Tuning a nanobody against an archaeal thioredoxin family protein

The surface covered by this nanobody ran along a helix of its target, a thioredoxin family protein from Candidatus Lokiarchaeota, and spread onto a neighbouring strand and nearby loops. All structures and binding effects described here were computed rather than measured.

Target sequence: MDQTNEKLKVDIYVPLDACACEWDKFINRVFETLTPYLNFIDYNTKNLNSEEAYNLNLHGKCVVIEGKKVISASYLLKNEITNILKEKGLI

Starting nanobody sequence: DVQLVESGGGLVQPGGSLRLSCAASGFTSDSYFLGWFRQAPGKEREFIGGINDSTGRASYAVSVKGRFTISRDNSKNTLYLQMNSLRPEDTAVYYCAAIDIRVSDYVSGFNYWGQGTLVTVSS

Modelled complex:
Amino acid sequence: MDQTNEKLKVDIYVPLDACACEWDKFINRVFETLTPYLNFIDYNTKNLNSEEAYNLNLHGKCVVIEGKKVISASYLLKNEITNILKEKGLI
Amino acid sequence: DVQLVESGGGLVQPGGSLRLSCAASGFTSDSYFLGWFRQAPGKEREFIGGINDSTGRASYAVSVKGRFTISRDNSKNTLYLQMNSLRPEDTAVYYCAAIDIRVSDYVSGFNYWGQGTLVTVSS
């Protein structure tokens, strides 16, 4: 029995319709932060200009964990990810 | 077209070392993240580590700390995986993979994969 059904859902919202130069630095920093934990997370990149982002009241580039915890400052992401993964017993 | 070709797999004894190579071509920008994955029989594909092409920094899955080193030769467009202190549990097909993080279409997971190279660690 593997542990894929316990992966932490992590969504990265950027304005995909805009020039990548406006969001590529953010997505690079997020990927770099997530890389050590990729085996424990189920990630996806989503458009900030979408109905889903509107319904979550998202206003700028951010990371959304489990569809509810919004992290806009990439320097906080590592602590949030590691705390949640430790709480779940995955690390 | 992005193409990834792994090489360097083989049979090695426990405690041994092996260096895998990934010849990579067809990149249209420097916005790629290049990684190594492995898949043991009957298991899910496992991320090992990778290099962000724009920063040049290597990052590793927490499960492989200290035994594996990822490096890159930009003049040859080659990604390397140096594996030391090999154990039978490292037996797997090893894959090179890449994702272009600046493409604004589907960005879930890695988009480009090599065919894999087999590493067998056995007495």

Residues were numbered sequentially along each chain, without an antibody scheme. At the start, binder residues F33, F47 and S59 gathered around target T35, while binder V62 lay against target P36, Y37 and F40. In the second binding loop, CDR2, N52 hydrogen-bonded to target N28 and R57 formed a salt bridge with target E32. CDR3 reached from target D24, I27 and F31 on the helix to Y43 and N44 on the strand. This nanobody served as the current lead until a variant outranked it.

Design 1 introduced S59Y, which was predicted to make the binder far less sticky toward the target. The small CDR2 serine had rested against target T35, and with tyrosine there the binder could not be placed reliably. A large aromatic ring may have been hard to fit where binder F33 and F47 already met the same threonine.

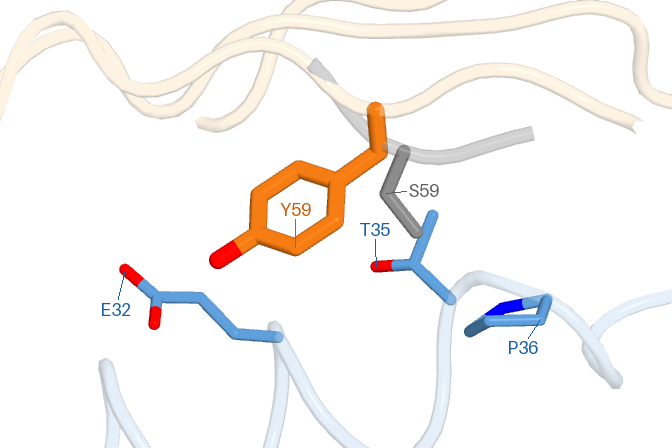
S59Y is shown with target E32, T35 and P36, with the old side chain in gray, the new one in orange and target residues in blue. Here and below, any dashes link polar atoms that lie close in one sampled model; the text counts only contacts that most of the models share.

For design 2, T55H, modelled binding strength was far lower than for the current lead. This CDR2 threonine had only grazed target E32, yet the histidine variant had no dependable binding geometry. So faint a contact did not explain the loss.

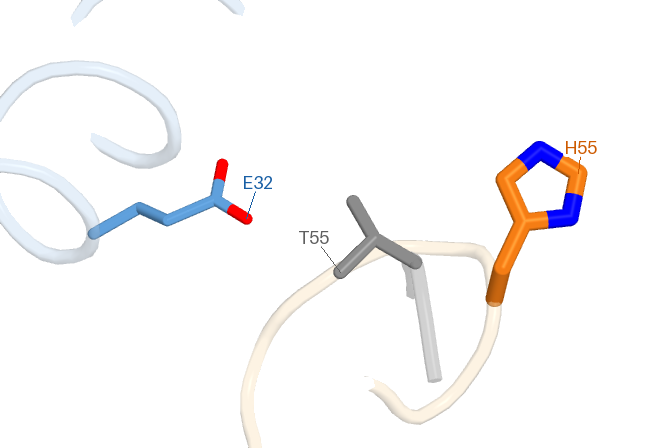
T55H is shown beside target E32.

With F110N, in design 3, the interface was expected to bind far worse. The CDR3 phenylalanine had made no consistent target contact, and the variant's position was uncertain. Replacing a large nonpolar ring with a small amide might have disturbed the packing of the loop itself, though the contacts could not establish this.

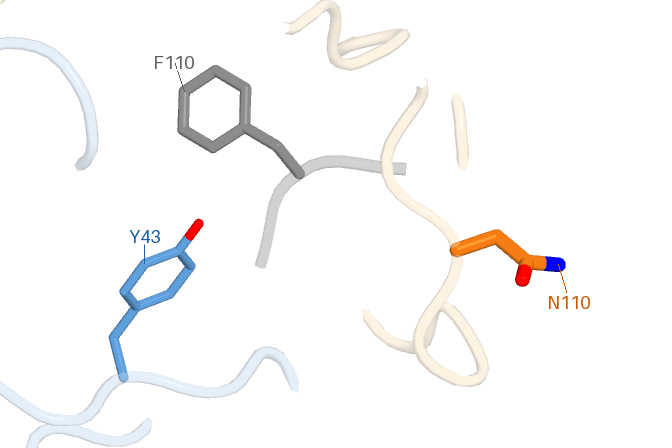
F110N is shown with target Y43.

Design 4 combined I101L and S104K in CDR3, and the pair was predicted to make the binder stickier. Leucine kept isoleucine's hydrophobic contacts with target I27 and F31, using a differently branched side chain. Serine 104 had leaned on target L16, whereas lysine only brushed L16 and A18, and binder S108 lost its hydrogen bond to the backbone of target Y43. A better fit for leucine was plausible, but neither mutation could be credited alone. Both were carried forward in the new lead.

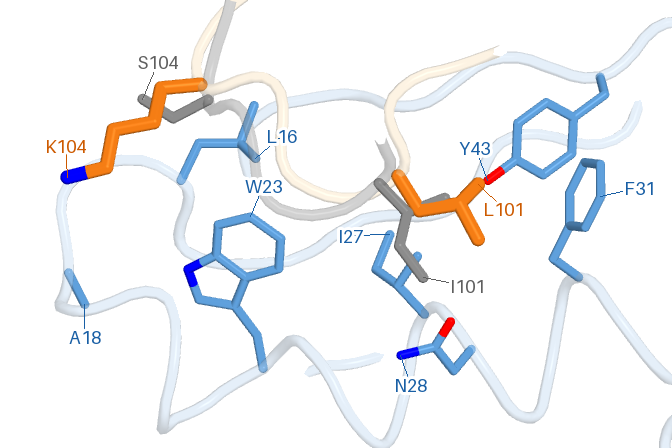
I101L and S104K are shown with target L16, A18, I27 and F31.

Computed binding strength for design 5, F110M, fell far below that of the current lead. In that lead, binder F110 lay against target F31, while the methionine variant gave no trustworthy complex. Methionine is also hydrophobic, so the result suggested that the flat, rigid shape of the ring mattered as well.

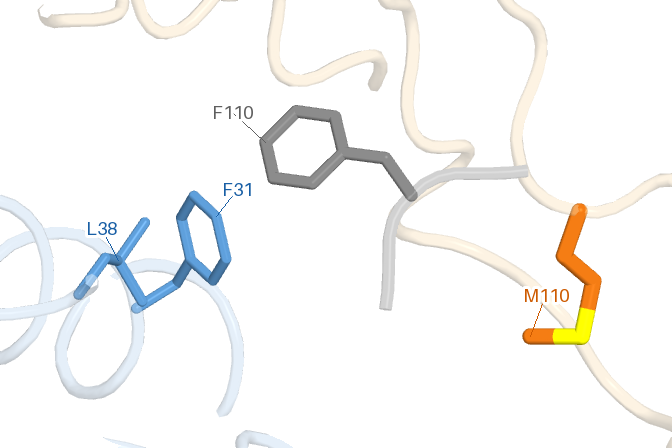
F110M is shown with target F31 and L38.

In design 6, N52R gave an interface predicted to bind worse. The CDR2 asparagine had hydrogen-bonded to both N28 and E32 on the target helix. Arginine instead rested on N28 and formed a salt bridge with E32, while binder L101 lost contact with target I27. The longer side chain may have shifted the binder, gaining little from a glutamate that binder R57 could already reach.

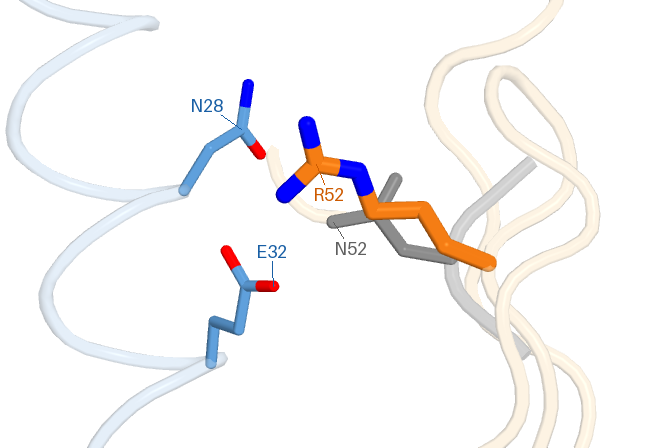
N52R is shown beside target N28 and E32.

The L101S mutation of design 7 left the modelled binder far less sticky. Leucine had covered target I27 and F31, and with serine no convincing arrangement emerged. A short, polar side chain probably could not shield this hydrophobic face of the helix from water.

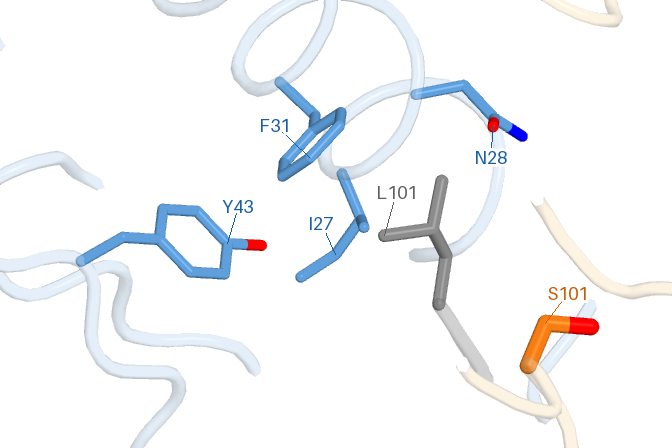
L101S is shown with target I27, N28, F31 and Y43.

For S108D, design 8, predicted binding strength was far lower than for the current lead. The CDR3 serine had hydrogen-bonded to target N44, but the variant could not be positioned with confidence. Aspartate is larger, and its charged side chain cannot donate a hydrogen bond, either of which might have been costly beside the target strand.

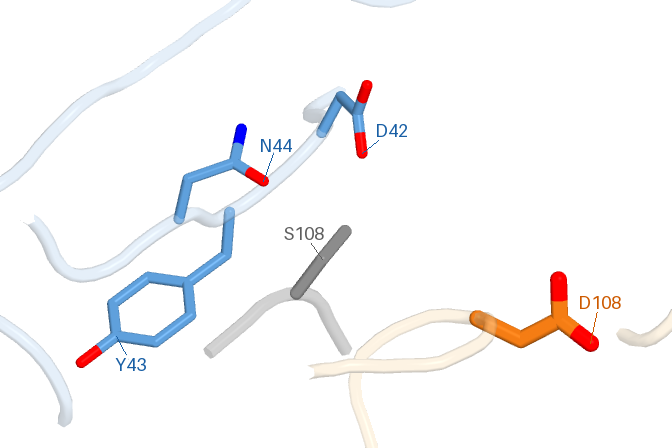
S108D is shown with target D42, Y43 and N44.

Design 9 paired I99F with F110H, and its interface was computed to bind far worse. Both original CDR3 residues had touched target F31, and I99 had also met target Y43. No reliable complex remained. Extra bulk at 99, greater polarity at 110, or both could have spoiled this nonpolar cluster.

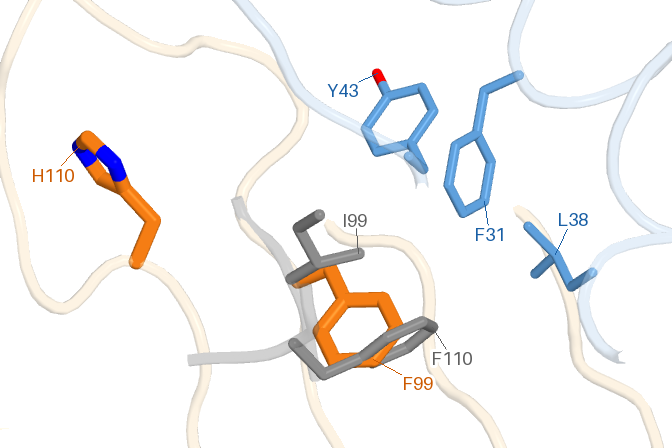
I99F and F110H are shown with target F31, L38 and Y43.

In design 10, I99L was predicted to leave the binder about as sticky as before. Leucine preserved the contacts with target F31 and Y43, and the backbone of binder G109 gained a hydrogen bond to Y43. The aromatic patch apparently accepted either aliphatic side chain of this size. The current lead kept I99.

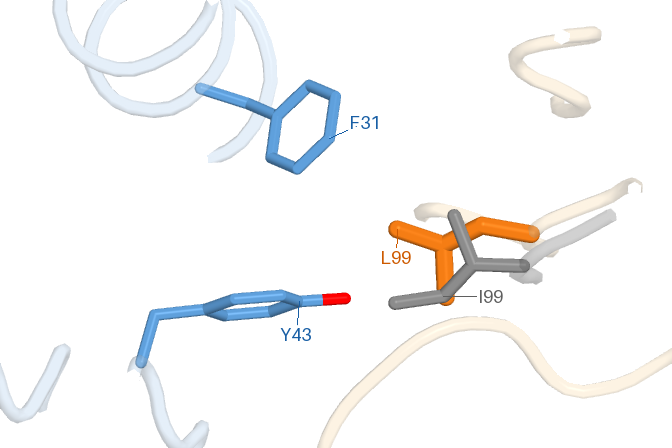
I99L is shown beside target F31 and Y43.

Expected binding strength for design 11, R102E, was far below that of the current lead. The CDR3 arginine had lain against target D24 and formed a salt bridge with it, whereas the glutamate variant had no well-defined placement. Reversing the charge most likely turned attraction into repulsion.

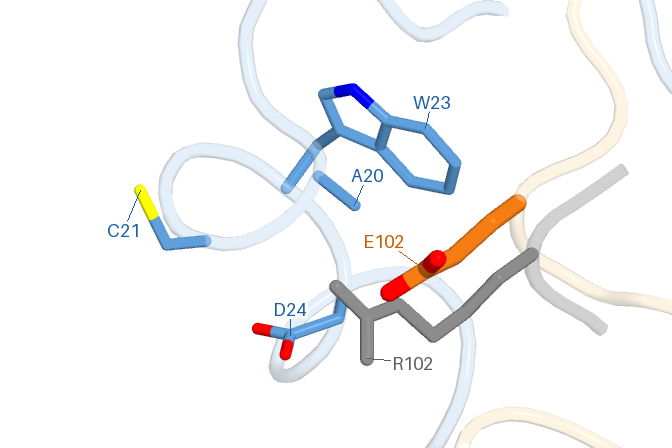
R102E is shown with target A20, C21, W23 and D24.

With Y106R, in design 12, the modelled interface bound better. The CDR3 tyrosine had touched and hydrogen-bonded to target N44. Arginine instead lay along target K46 and formed a salt bridge with target E52, while binder K104 gained a hydrogen bond to the backbone of target A18. These gains seemed to outweigh the cost of bringing two positive side chains together. This design became the current lead.

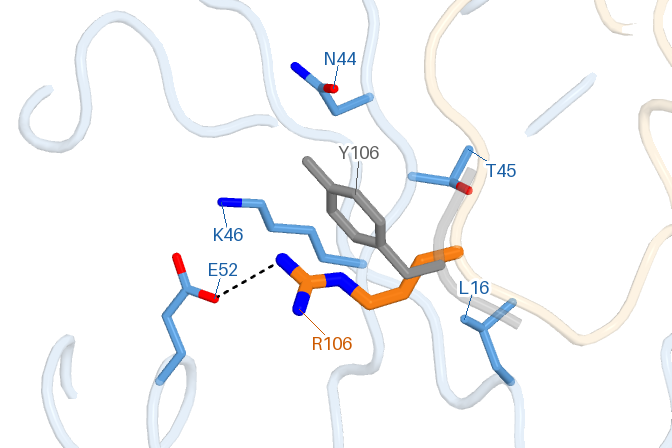
Y106R is shown with target N44, T45, K46 and E52.

Design 13 introduced D53W in CDR2, which was predicted to make the binder stickier. Neither aspartate nor tryptophan touched the target consistently, so the contacts offered no explanation. An indirect effect on loop shape, or the removal of a negative charge from a loop facing an acidic helix, was possible. W53 was carried forward in the new lead.

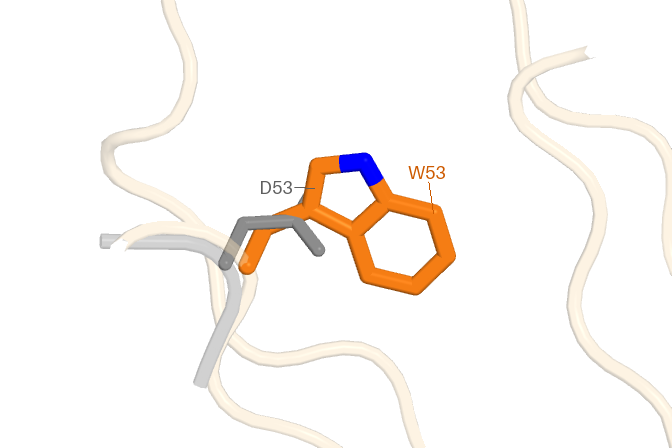
D53W is shown alone, with no target residue close enough to draw.

For design 14, D105T, computed binding strength was roughly level with the current lead. Both side chains only skimmed target L16 and T45, suggesting that the charge at this CDR3 position contributed little. The mutation was not retained.

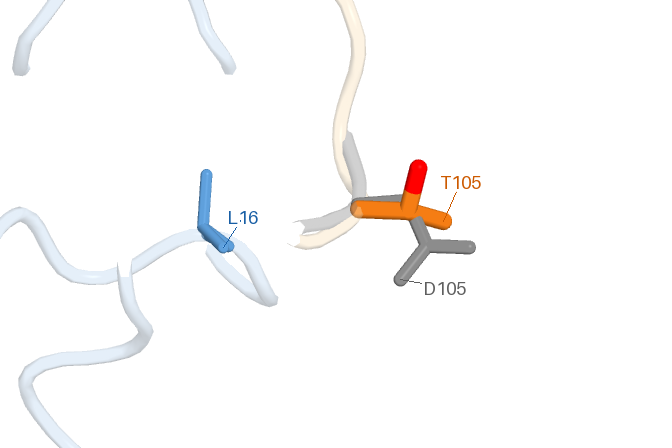
D105T is shown near target L16.

Design 15 applied T55H to the current lead, and the interface was predicted to bind about the same. Threonine had no lasting target contact here, and histidine just reached target E32, so T55 stayed. The same mutation had been very damaging in the starting nanobody, a reminder that a computed effect can depend on the surrounding sequence.

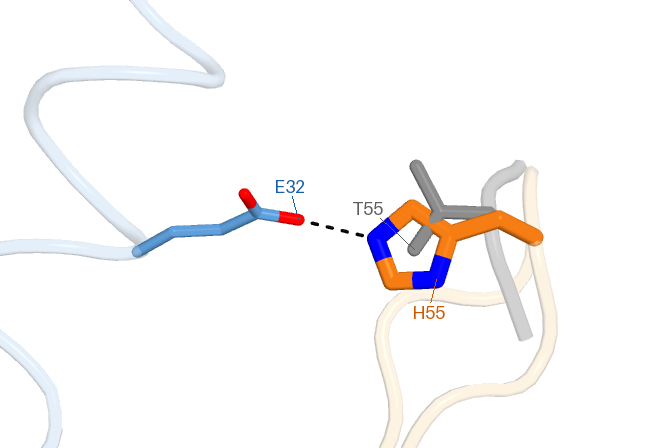
T55H is shown with target E32.

In design 16, I99W rendered the modelled binder far less sticky. Tryptophan still met target F31 and Y43, but binder L101 lost target I27 and binder R106 moved away from target K46. Since leucine had been tolerated, the likely problem was size, with the bulky indole displacing other parts of CDR3.

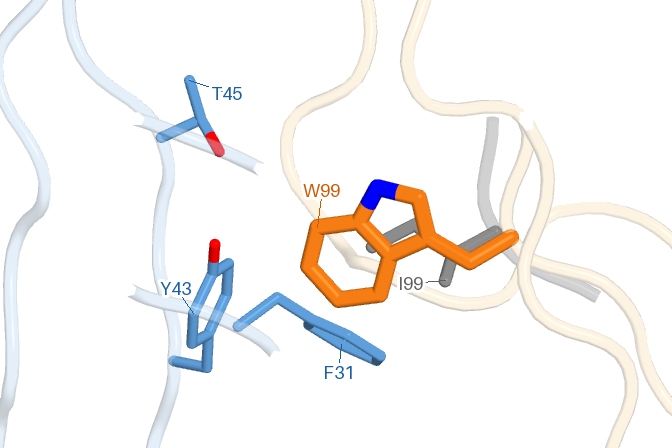
I99W is shown with target F31, Y43 and T45.

Predicted binding strength for design 17, R102F, was lower than for the current lead. Phenylalanine kept contact with target A20 and D24 and added W23 and I27, but gave up the salt bridge to D24. Binder S54 and T55 picked up contacts with target N28, while binder I99 lost target F31 and binder K104 lost its bond to target A18. Broader packing apparently did not repay these losses, although the penalty was milder than for glutamate.

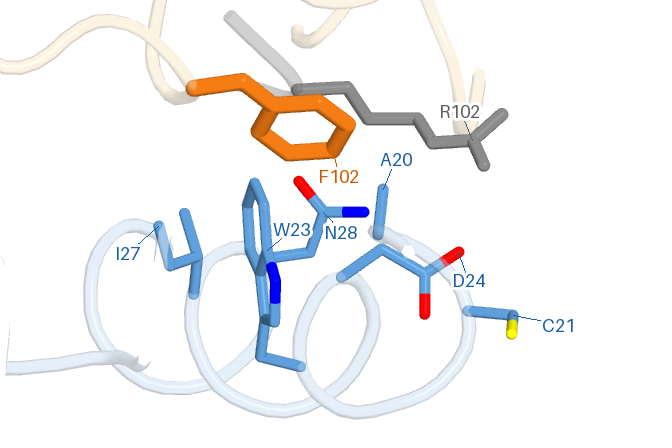
R102F is shown with target A20, W23, D24 and I27.

Design 18 restored two starting residues through K104S and R106Y, and its interface was expected to bind worse. Serine lost the hydrogen bond to the backbone of target A18. Tyrosine gave up target K46 and E52 for glancing contacts with N44 and T45, and binder V107 lost a backbone hydrogen bond to target T45. This agreed with the benefit of Y106R alone, but left the share of position 104 unresolved.

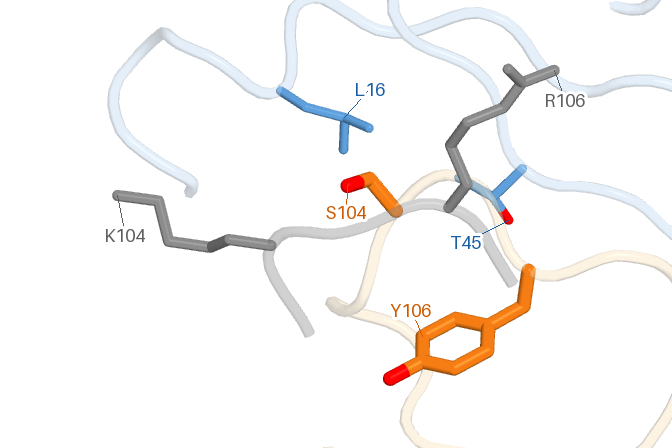
K104S and R106Y are shown with target L16 and T45.

Together, K104W and V107K were predicted to make design 19 far less sticky. Tryptophan traded the bond to target A18 for packing against target L16 and T45 and a bond to the T45 backbone. The main chain of binder V107 had hydrogen-bonded to T45, whereas lysine held no stable contact. Binder S108 gained contacts with target Y43, but binder L101 and R106 lost target I27 and K46, respectively. CDR3 seemed to have shifted along the strand, and either mutation could have been responsible.

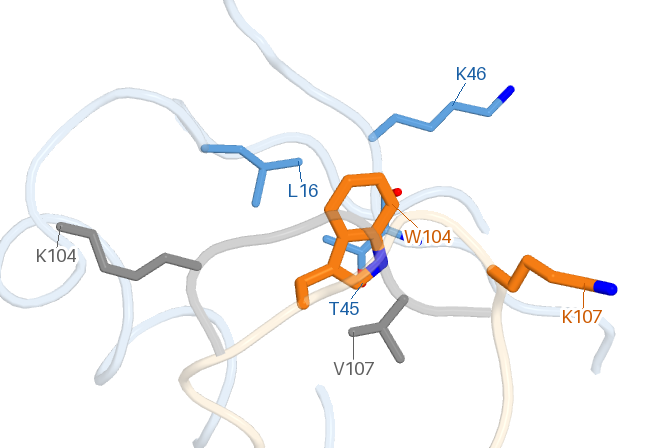
K104W and V107K are shown with target L16, T45 and K46.

The best design overall was design 13, carrying D53W, I101L, S104K and Y106R. It was predicted to bind far better than the starting nanobody, and its interface was modelled with confidence.

Final nanobody sequence: DVQLVESGGGLVQPGGSLRLSCAASGFTSDSYFLGWFRQAPGKEREFIGGINWSTGRASYAVSVKGRFTISRDNSKNTLYLQMNSLRPEDTAVYYCAAIDLRVKDRVSGFNYWGQGTLVTVSS

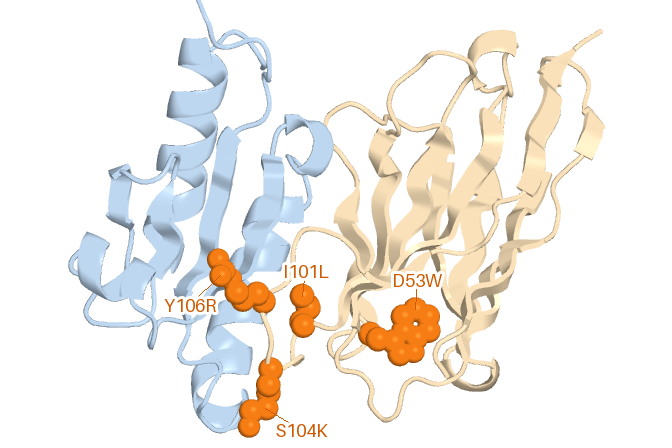
The whole complex is shown with the target in pale blue, the binder in pale orange, and binder W53, L101, K104 and R106 as orange spheres.

Taken together, the predictions favored a hydrophobic centre over target I27, F31, L38 and Y43, supplied by isoleucine or leucine at binder position 99, leucine at 101 and phenylalanine at 110. Around it they favored arginines at 102 and 106 to pair with target D24 and E52, and compact polar residues, N52 and S108, to bond with target N28 and N44. The backbones of binder V107 and G109 held the target strand, while binder F33, F47, S59 and V62 covered the region around target T35 and P36. Binder W53 helped for reasons the contacts did not reveal, and K104 was never tested alone. The predictions argued against bulky rings at 59 and 99, arginine at 52, negative charge at 102 or 108, a small polar residue at 101, and giving up the phenylalanine at 110.